Designing a minibinder for a PIN family toxin

The site on this target, a putative PIN family toxin-antitoxin system toxin component from Acidobacteriota, posed a mixed chemical problem. A binder had to cover a greasy helical surface while accommodating acidic side chains, an exposed strand edge and a tryptophan-bearing loop. All structures and outcomes here were computed rather than measured, so any effect on binding, however believable, is only a prediction.

Target sequence: MNKILRVIFDTNVLVAAARSRRGASYQLISFVPSSKFKLIVSLPLYFEYLDVLMRPDVRPKNLSDIEIVDVVNEIVSSAYYHDIYFLWRPWLKDRKDDMLLELAIASQADYVVTFNLKDFKEIDSFGTEAVVPSDFLKLVRNL

Starting design: QERPLNLESLLEKIMKLLYEIEKEIENGDEDSEELEEMFEFLVKIYENLKEYIKRQKEKREENEEEEDEEE

Structure prediction before any mutation:
């Protein structure tokens, strides 16, 4: 079988999937576990998924904290964990795109799926491509 | 190095973080309000992950029993 893509989902992909069943983000999440790609996660990314989805302004409608943890754990249960050094104190002060870039470089990810392409302009120099969910969905379907 | 996610190992990592953060809170750090919020968040995650792992073990055991019934 052909190469399995190594893929990181930015948290905003999970947020979009939680808000709409009609978009590419929901379809990508529903493919997990996939024979075409494997998710890469790190500890700070896992915490960010949970932290963001539990916020009142983001929280999927009618889900409790335990249900949100269940959904996130189901998504990541088939993922591959890349062990990067986690410093919780800097994480408190800067929770954003540096952690995705660090994970992509350390794990040699093929793709970062994100709506926020402008934050990843330099990622190409590390052999990783930032793509929006709709483009990644097309790519997966043509494999 | 990559590995399939091991939820029990994740649980242990969270426990170690909780211990470290608790020590920093006791030391009276300037960021103690943020540390307390992080601590409470991680406690919630720890407890829910522990329960998730328990439920997945029970679910797997039920599926194995149902397969034995399909003669």
């Amino acid at each position: 079988m052909n190469k399995i893509l190594r893929v990181i989902f930015d948290t905003n992909v999970l947020v979009a999937a939680a808000r709409s069943r009609r978009g590419a983000s929901y379809q990508l999440i529903s493919f997990v576990p996939s024979s075409k790609f494997k998710l890469i996660v790190s500890l700070p990314l896992y915490f960010e998924y949970l932290d963001v989805l539990m916020r009142p302004d983001v929280r999927p409608k009618n889900l409790s904290d335990i249900e949100i943890v269940d959904v996130v754990n189901e998504i990541v249960s088939s993922a591959y964990y890349h062990d990067i050094y986690f410093l919780w104190r800097p994480w408190l002060k800067d929770r954003k795109d540096d952690m995705l870039l660090e994970l992509a470089i350390a794990s040699q990810a093929d793709y970062v799926v994100t709506f926020n392409l402008k934050d990843f302009k330099e990622i190409d120099s590390f052999g990783t491509e930032a793509v929006v969910p709709s483009d990644f969905l097309k790519l997966v379907r043509n494999l | 190095q990559e590995r399939p996610l091991n939820l029990e190992s994740l649980l242990e990592k969270i426990m170690k973080l909780l211990y470290e953060i608790e020590k920093e809170i006791e030391n009276g750090d300037e960021d103690s309000e943020e540390l307390e919020e992080m601590f409470e968040f991680l406690v919630k995650i720890y407890e829910n992950l522990k329960e998730y792992i328990k439920r997945q073990k029970e679910k797997r055991e039920e599926n194995e029993e149902e397969e034995d019934e399909e003669e």

The 71-residue binder met the target with a short strand and two helices. Each mutant was made from the best design so far, called the working design, and compared with it.

The first mutant had glutamine in place of binder Met38, which lay in the second helix against target Trp91 and Leu92. It underperformed in silico. The glutamine only grazed target Trp88 and Arg89, and binder Asp31 lost its salt bridge to target Lys93. In these surroundings, a polar amide probably replaced methionine's hydrophobic packing poorly.

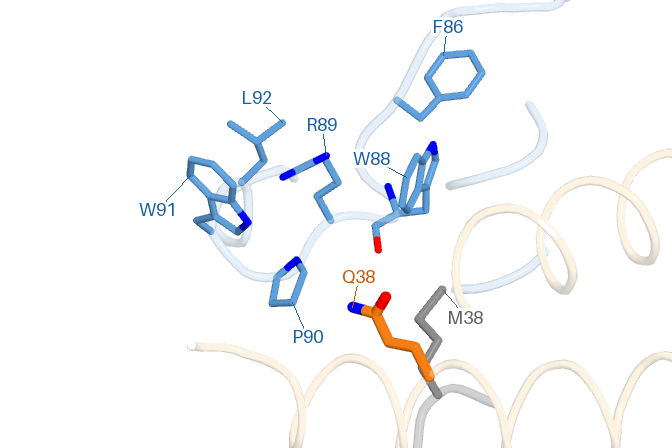
Glutamine in place of Met38 near target Trp88, Arg89, Trp91 and Leu92, with the old side chain gray, the new one orange and target residues blue. Each close-up shows one of several predicted models, with close polar atoms joined by dashes; the text follows the consensus of the predictions, so the two can differ.

Next came lysine in place of Pro4, a strand residue resting on target Tyr80, and tyrosine in place of Glu20, which hydrogen-bonded from the first helix to target Trp88. This mutant scored below the working design. Lys4 merely brushed target Ala79 and Tyr80, and Tyr20 found no stable partner. Either loss could have been responsible.

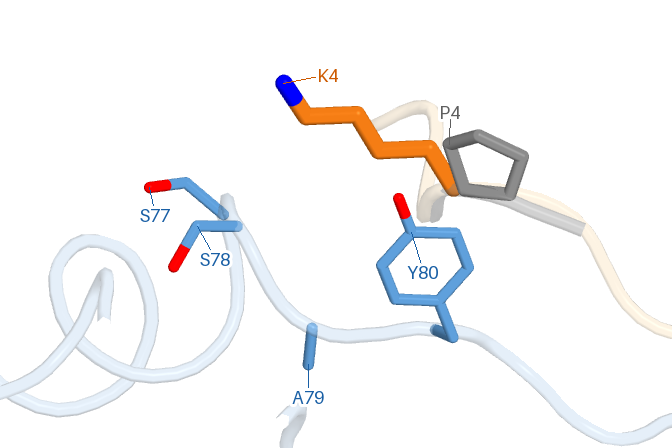
Lysine in place of Pro4, beside target Ala79 and Tyr80.

Arginine was tried in place of Lys44, which lay against target Met54 and Asp65 and formed a salt bridge with the latter. The mutant underperformed in silico. Arginine kept the bridge but lost the packing, perhaps because its broad guanidinium group fitted less well than lysine's slender tip.

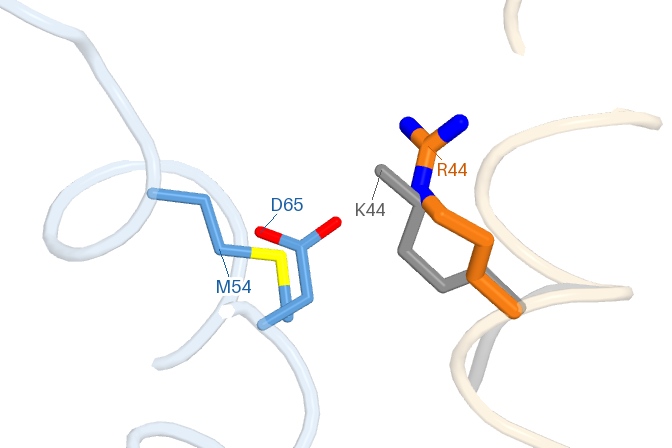
Arginine in place of Lys44, with target Met54 and Asp65.

One mutant put tryptophan in place of both Glu2, salt-bridged to target Arg6 and Lys38, and Ile14, which sat on target Phe47. It scored far below the working design. The complex could not be modelled with confidence, so no new contacts could be read. Lost charge pairing and crowding at Phe47 were both possible causes.

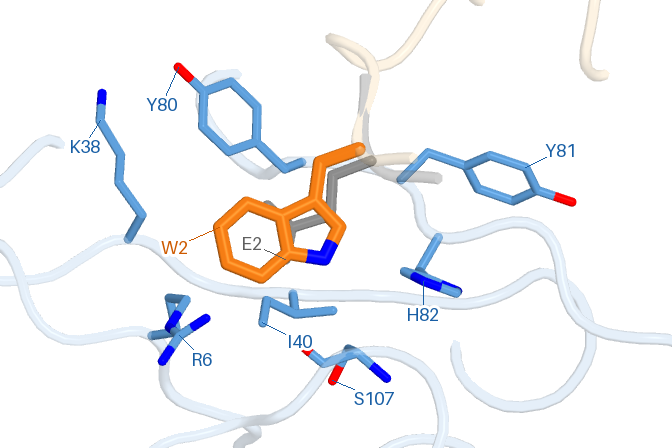
Tryptophan in place of Glu2, with target residues including Arg6, Lys38 and Tyr80.

Along the second helix, Asn48 touched target Ile66 and Val69, while Tyr52 lay on target Asp70 and Asn73 and hydrogen-bonded to Glu74. With lysine in place of Asn48 and histidine in place of Tyr52, the mutant scored about level and was not kept. Lys48 rested on target Asp65 and Ile66, and His52 hydrogen-bonded to Asp70 and Asn73. One set of polar contacts had apparently been traded for a comparable one.

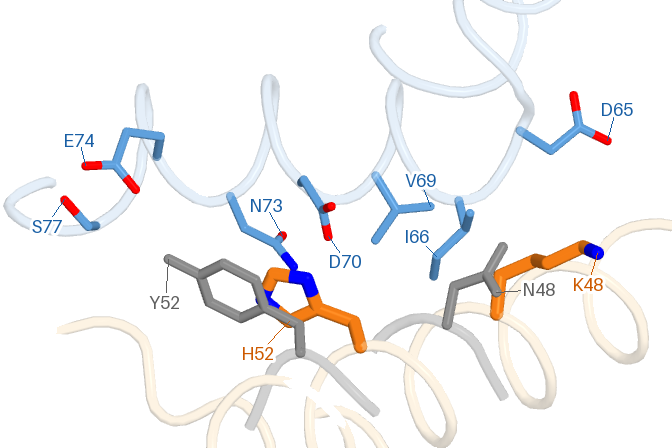
Histidine in place of Tyr52 and lysine in place of Asn48, near target Asp65, Ile66, Asp70 and Asn73.

Asparagine in place of the same Tyr52 was combined with glutamate in place of Asp31, a loop residue salt-bridged to target Arg89 and Lys93. Performance in silico hardly moved. Asn52 hydrogen-bonded to target Asp70, while Glu31 barely reached Lys93. Neither the tyrosine ring nor those loop bridges seemed essential.

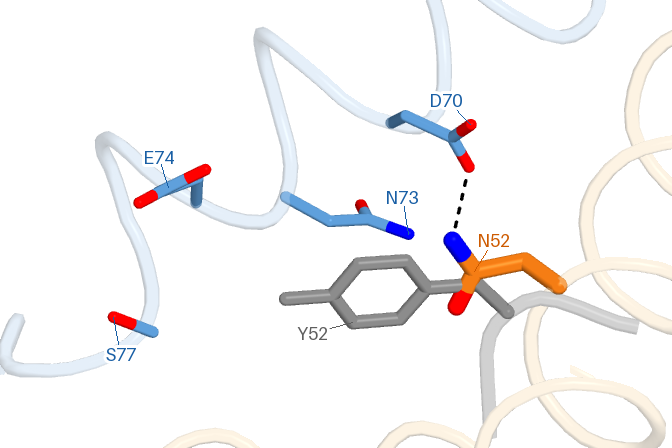
Asparagine in place of Tyr52, near target Asp70, Asn73 and Glu74.

Binder Leu5, just after the strand, nestled against target Val76 and Tyr81 and made a backbone hydrogen bond to Ala79. Arginine in its place left the score about the same. Arg5 made no lasting contact and the strand lost its pairing with Tyr81, but binder Asn6, Leu7 and Leu10 picked up target Ala79, Ser77 and Tyr81, respectively. This rearrangement may have offset the losses.

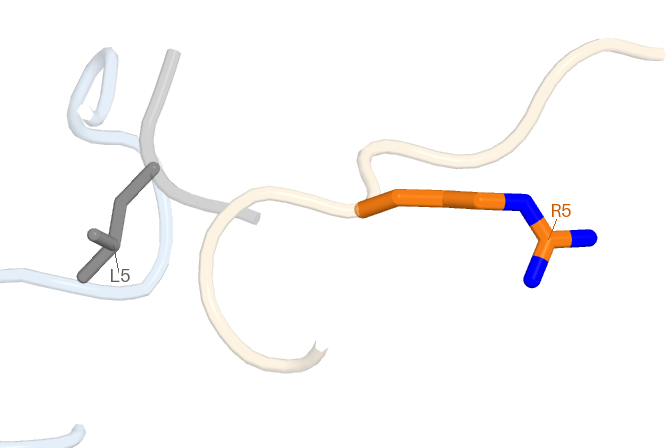
Arginine in place of Leu5, with the old binder laid onto the new pose and no target residue close enough to draw.

Glutamate in place of Asp31 returned alongside glutamine in place of Arg55, whose salt bridge reached from the second helix to target Asp70. The pair underperformed in silico. Glu31 kept the bridge to target Arg89 only, and Gln55 just skimmed Ile66. Since Glu31 had been tolerated in another pairing, the lost charge at position 55 was the likelier cause, though it was not tested alone.

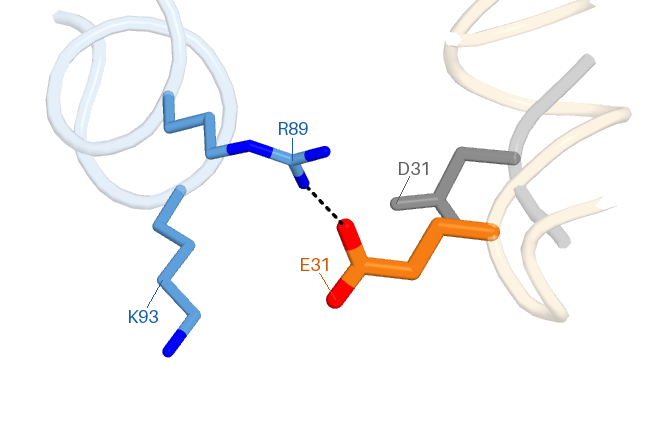
Glutamate in place of Asp31, with target Arg89 and Lys93.

Phenylalanine was then put in place of Leu7, a first-helix residue with no consistent target contact. This mutant outperformed the working design by a wide margin in silico and replaced it. The ring settled on target Asn73, Val76 and Ser77. Its larger, flat face probably covered surface that leucine had left open.

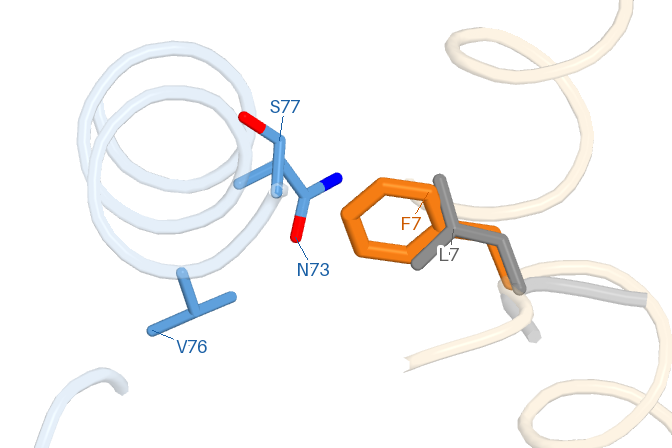
Phenylalanine in place of Leu7, against target Asn73, Val76 and Ser77.

With Phe7 carried forward, glutamine was again tried in place of Met38, still lying on target Trp91 and Leu92. It scored below the working design. Gln38 held on to Trp91 alone, and binder Glu24 lost its bridge to target Arg89. As a lone substitution, it again appeared to loosen the hold on this loop.

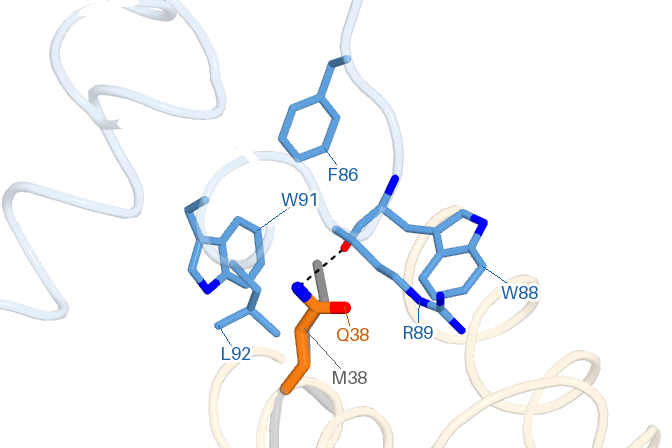
Glutamine in place of Met38, near target Trp91 and Leu92.

Another mutant had asparagine in place of Gln1, which lightly touched target Tyr81, His82 and Asp83, and histidine in place of Lys13, which lay on target Leu43 and Tyr81 and bridged to Asp83. It underperformed in silico. Asn1 gained a backbone hydrogen bond to Asp83, but His13 retained only Leu43. Shorter and mostly uncharged, histidine may have been a poor substitute, although the two changes were not separated.

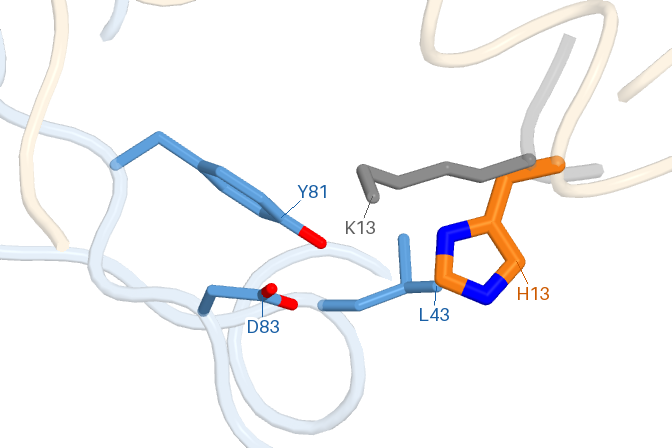
Histidine in place of Lys13, with target Leu43, Tyr81 and Asp83.

Tyrosine in place of Arg3, whose backbone paired with target Tyr81, was tested with lysine in place of Gln56, which grazed target Glu74. The score was essentially unchanged. Tyr3 kept the pairing and leaned on Tyr81, and Lys56 formed a salt bridge with Glu74. These additions at the rim may have been too exposed to water to matter.

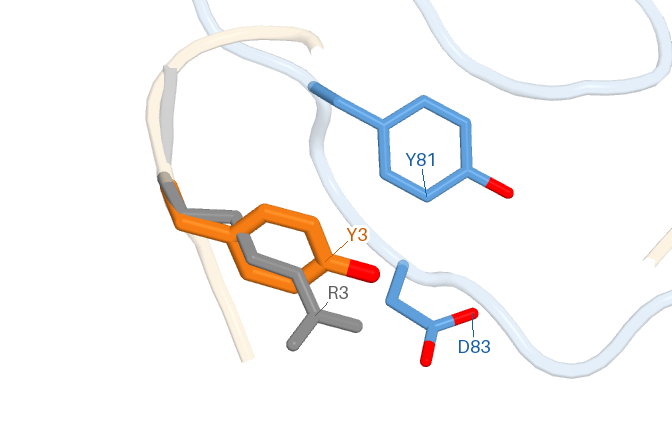
Tyrosine in place of Arg3, near target Tyr81 and Asp83.

Tyrosine in place of Arg3 was also tried alone at that strand pairing. It too scored level with the working design, and Arg3 stayed. The backbone bond and ring contact with target Tyr81 recurred, suggesting that the side chain here counted for little and that Lys56 had added nothing appreciable.

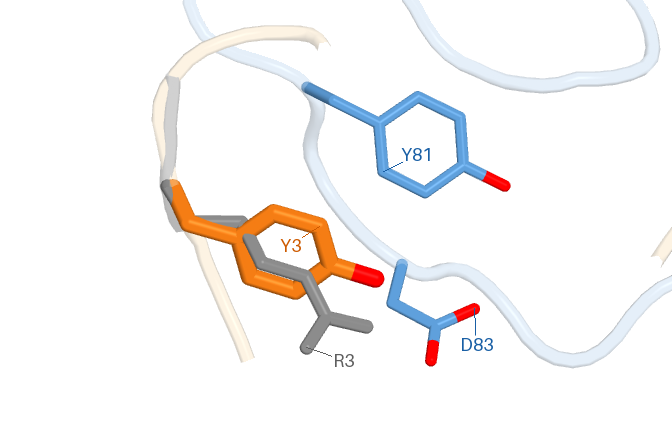
Tyrosine in place of Arg3 as a single substitution, with target Tyr81 and Asp83.

The next mutant had phenylalanine in place of Leu5, on target Val76 and Tyr81, and glutamine in place of Phe7, on target Asn73, Val76 and Ser77. It scored below the working design. Phe5 added contacts with target Val41 and Tyr46, whereas Gln7 hardly touched Asn73 and Ser77. Given the earlier gain from Phe7 alone, losing that ring probably outweighed anything Phe5 offered.

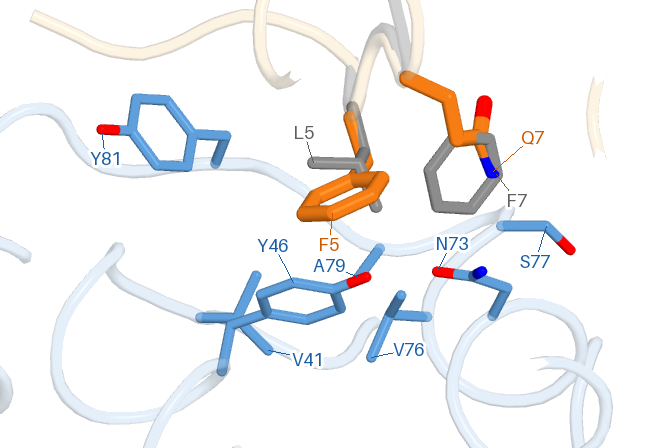
Phenylalanine in place of Leu5 and glutamine in place of Phe7, near target Val41, Tyr46, Val76 and Ser77.

Arginine in place of Lys57, a second-helix residue without a regular target partner, made no real difference in silico. The arginine also stayed clear of the target, as might be expected of a like-for-like charge outside the interface.

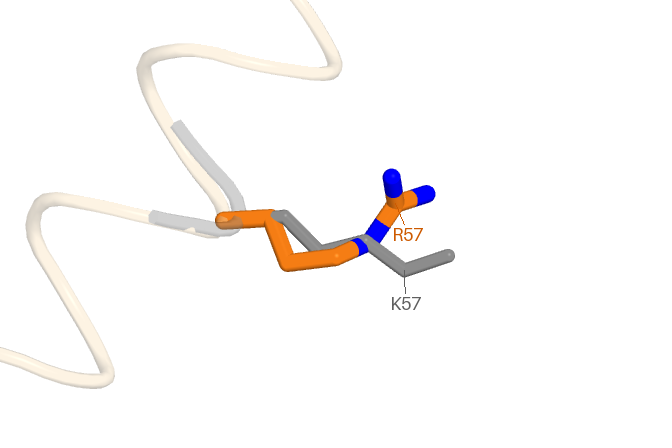
Arginine in place of Lys57, with no target residue near enough to draw.

Glutamine in place of Met38, on target Trp91 and Leu92, was then paired with lysine in place of Leu42, on target Phe47. The mutant outperformed the working design in silico, and both substitutions were kept. Gln38 scarcely touched Trp91, while Lys42 stayed on Phe47, as lysine's hydrocarbon stem allows. The first helix changed partners: binder Leu10, Ile14 and Leu17 gained target Tyr81, Leu43 and Pro90, respectively, while binder Ile21 and Glu24 left Trp88. Because Gln38 alone had scored lower in the same design, Lys42 made the difference in its company, though lysine was never tried beside Met38. Repacking against the target loop may have helped, but the contacts at the two substituted positions did not explain the gain.

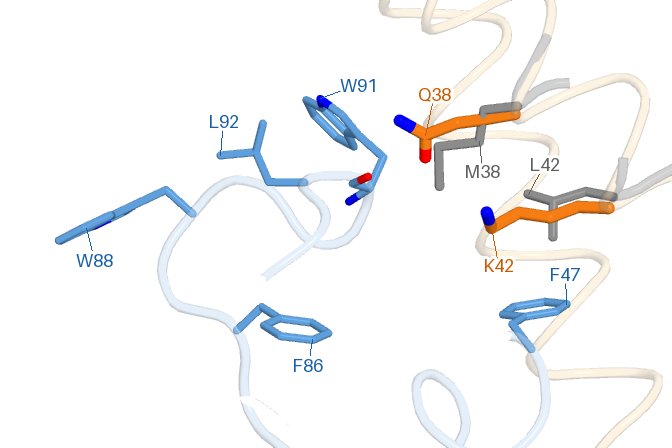
Glutamine in place of Met38 and lysine in place of Leu42, near target Phe47, Trp88 and Trp91.

Glutamate was tried in place of Lys16, a first-helix residue with no steady hold on the target. The mutant scored about the same and was not adopted. Glu16 found no partner either, which probably explained why reversing the charge mattered so little.

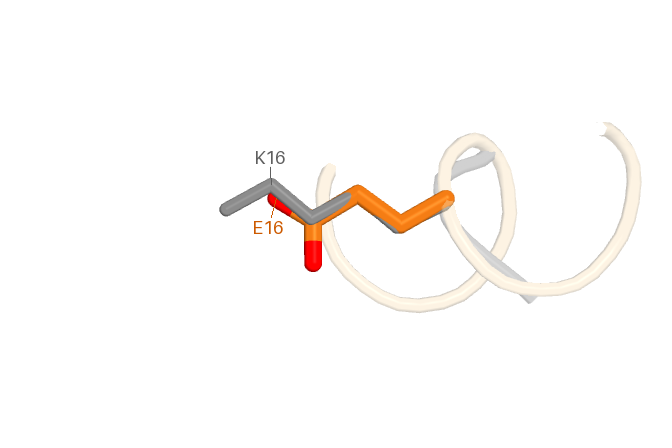
Glutamate in place of Lys16, with no target residue within drawing range.

The best design overall carried Phe7, Gln38 and Lys42. It scored far above the starting design, and its interface was predicted with confidence.

Final design: QERPLNFESLLEKIMKLLYEIEKEIENGDEDSEELEEQFEFKVKIYENLKEYIKRQKEKREENEEEEDEEE

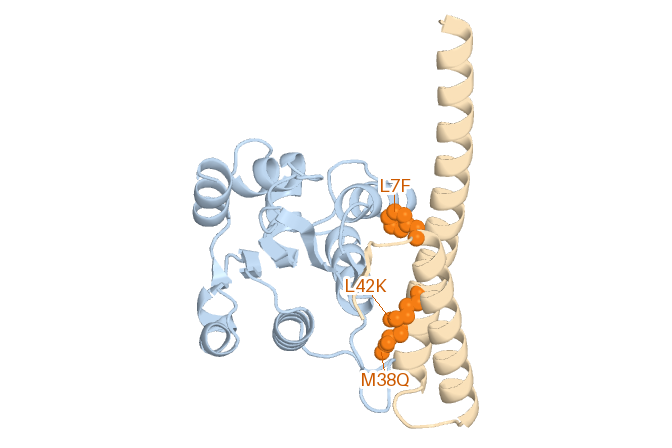
The final complex, with the target pale blue, the binder pale orange and side chains that differ from the start as orange spheres.

For this target, the predictions favored an aromatic ring at binder position 7, over target Asn73, Val76 and Ser77, most clearly. The modelled core also used hydrophobic binder residues Leu10, Ile14, Leu17, Phe41 and Ile45 on the surface formed by target Leu43, Tyr46, Phe47 and Leu50, with binder Ile21 and Leu35 on target Trp91, though most of these were never varied. Backbone bonds from binder positions 3 and 5 held target Tyr81 and Ala79. Around this core, the predictions favored lysine over arginine at 44, facing target Asp65, and less certainly Lys13 and Arg55, facing target Asp83 and Asp70. Positions 3, 16, 52 and 57 tolerated the alternatives tried. The changes to avoid, by prediction, were glutamine at 38 without lysine at 42, giving up the ring at 7, and placing tryptophans at 2 and 14 together.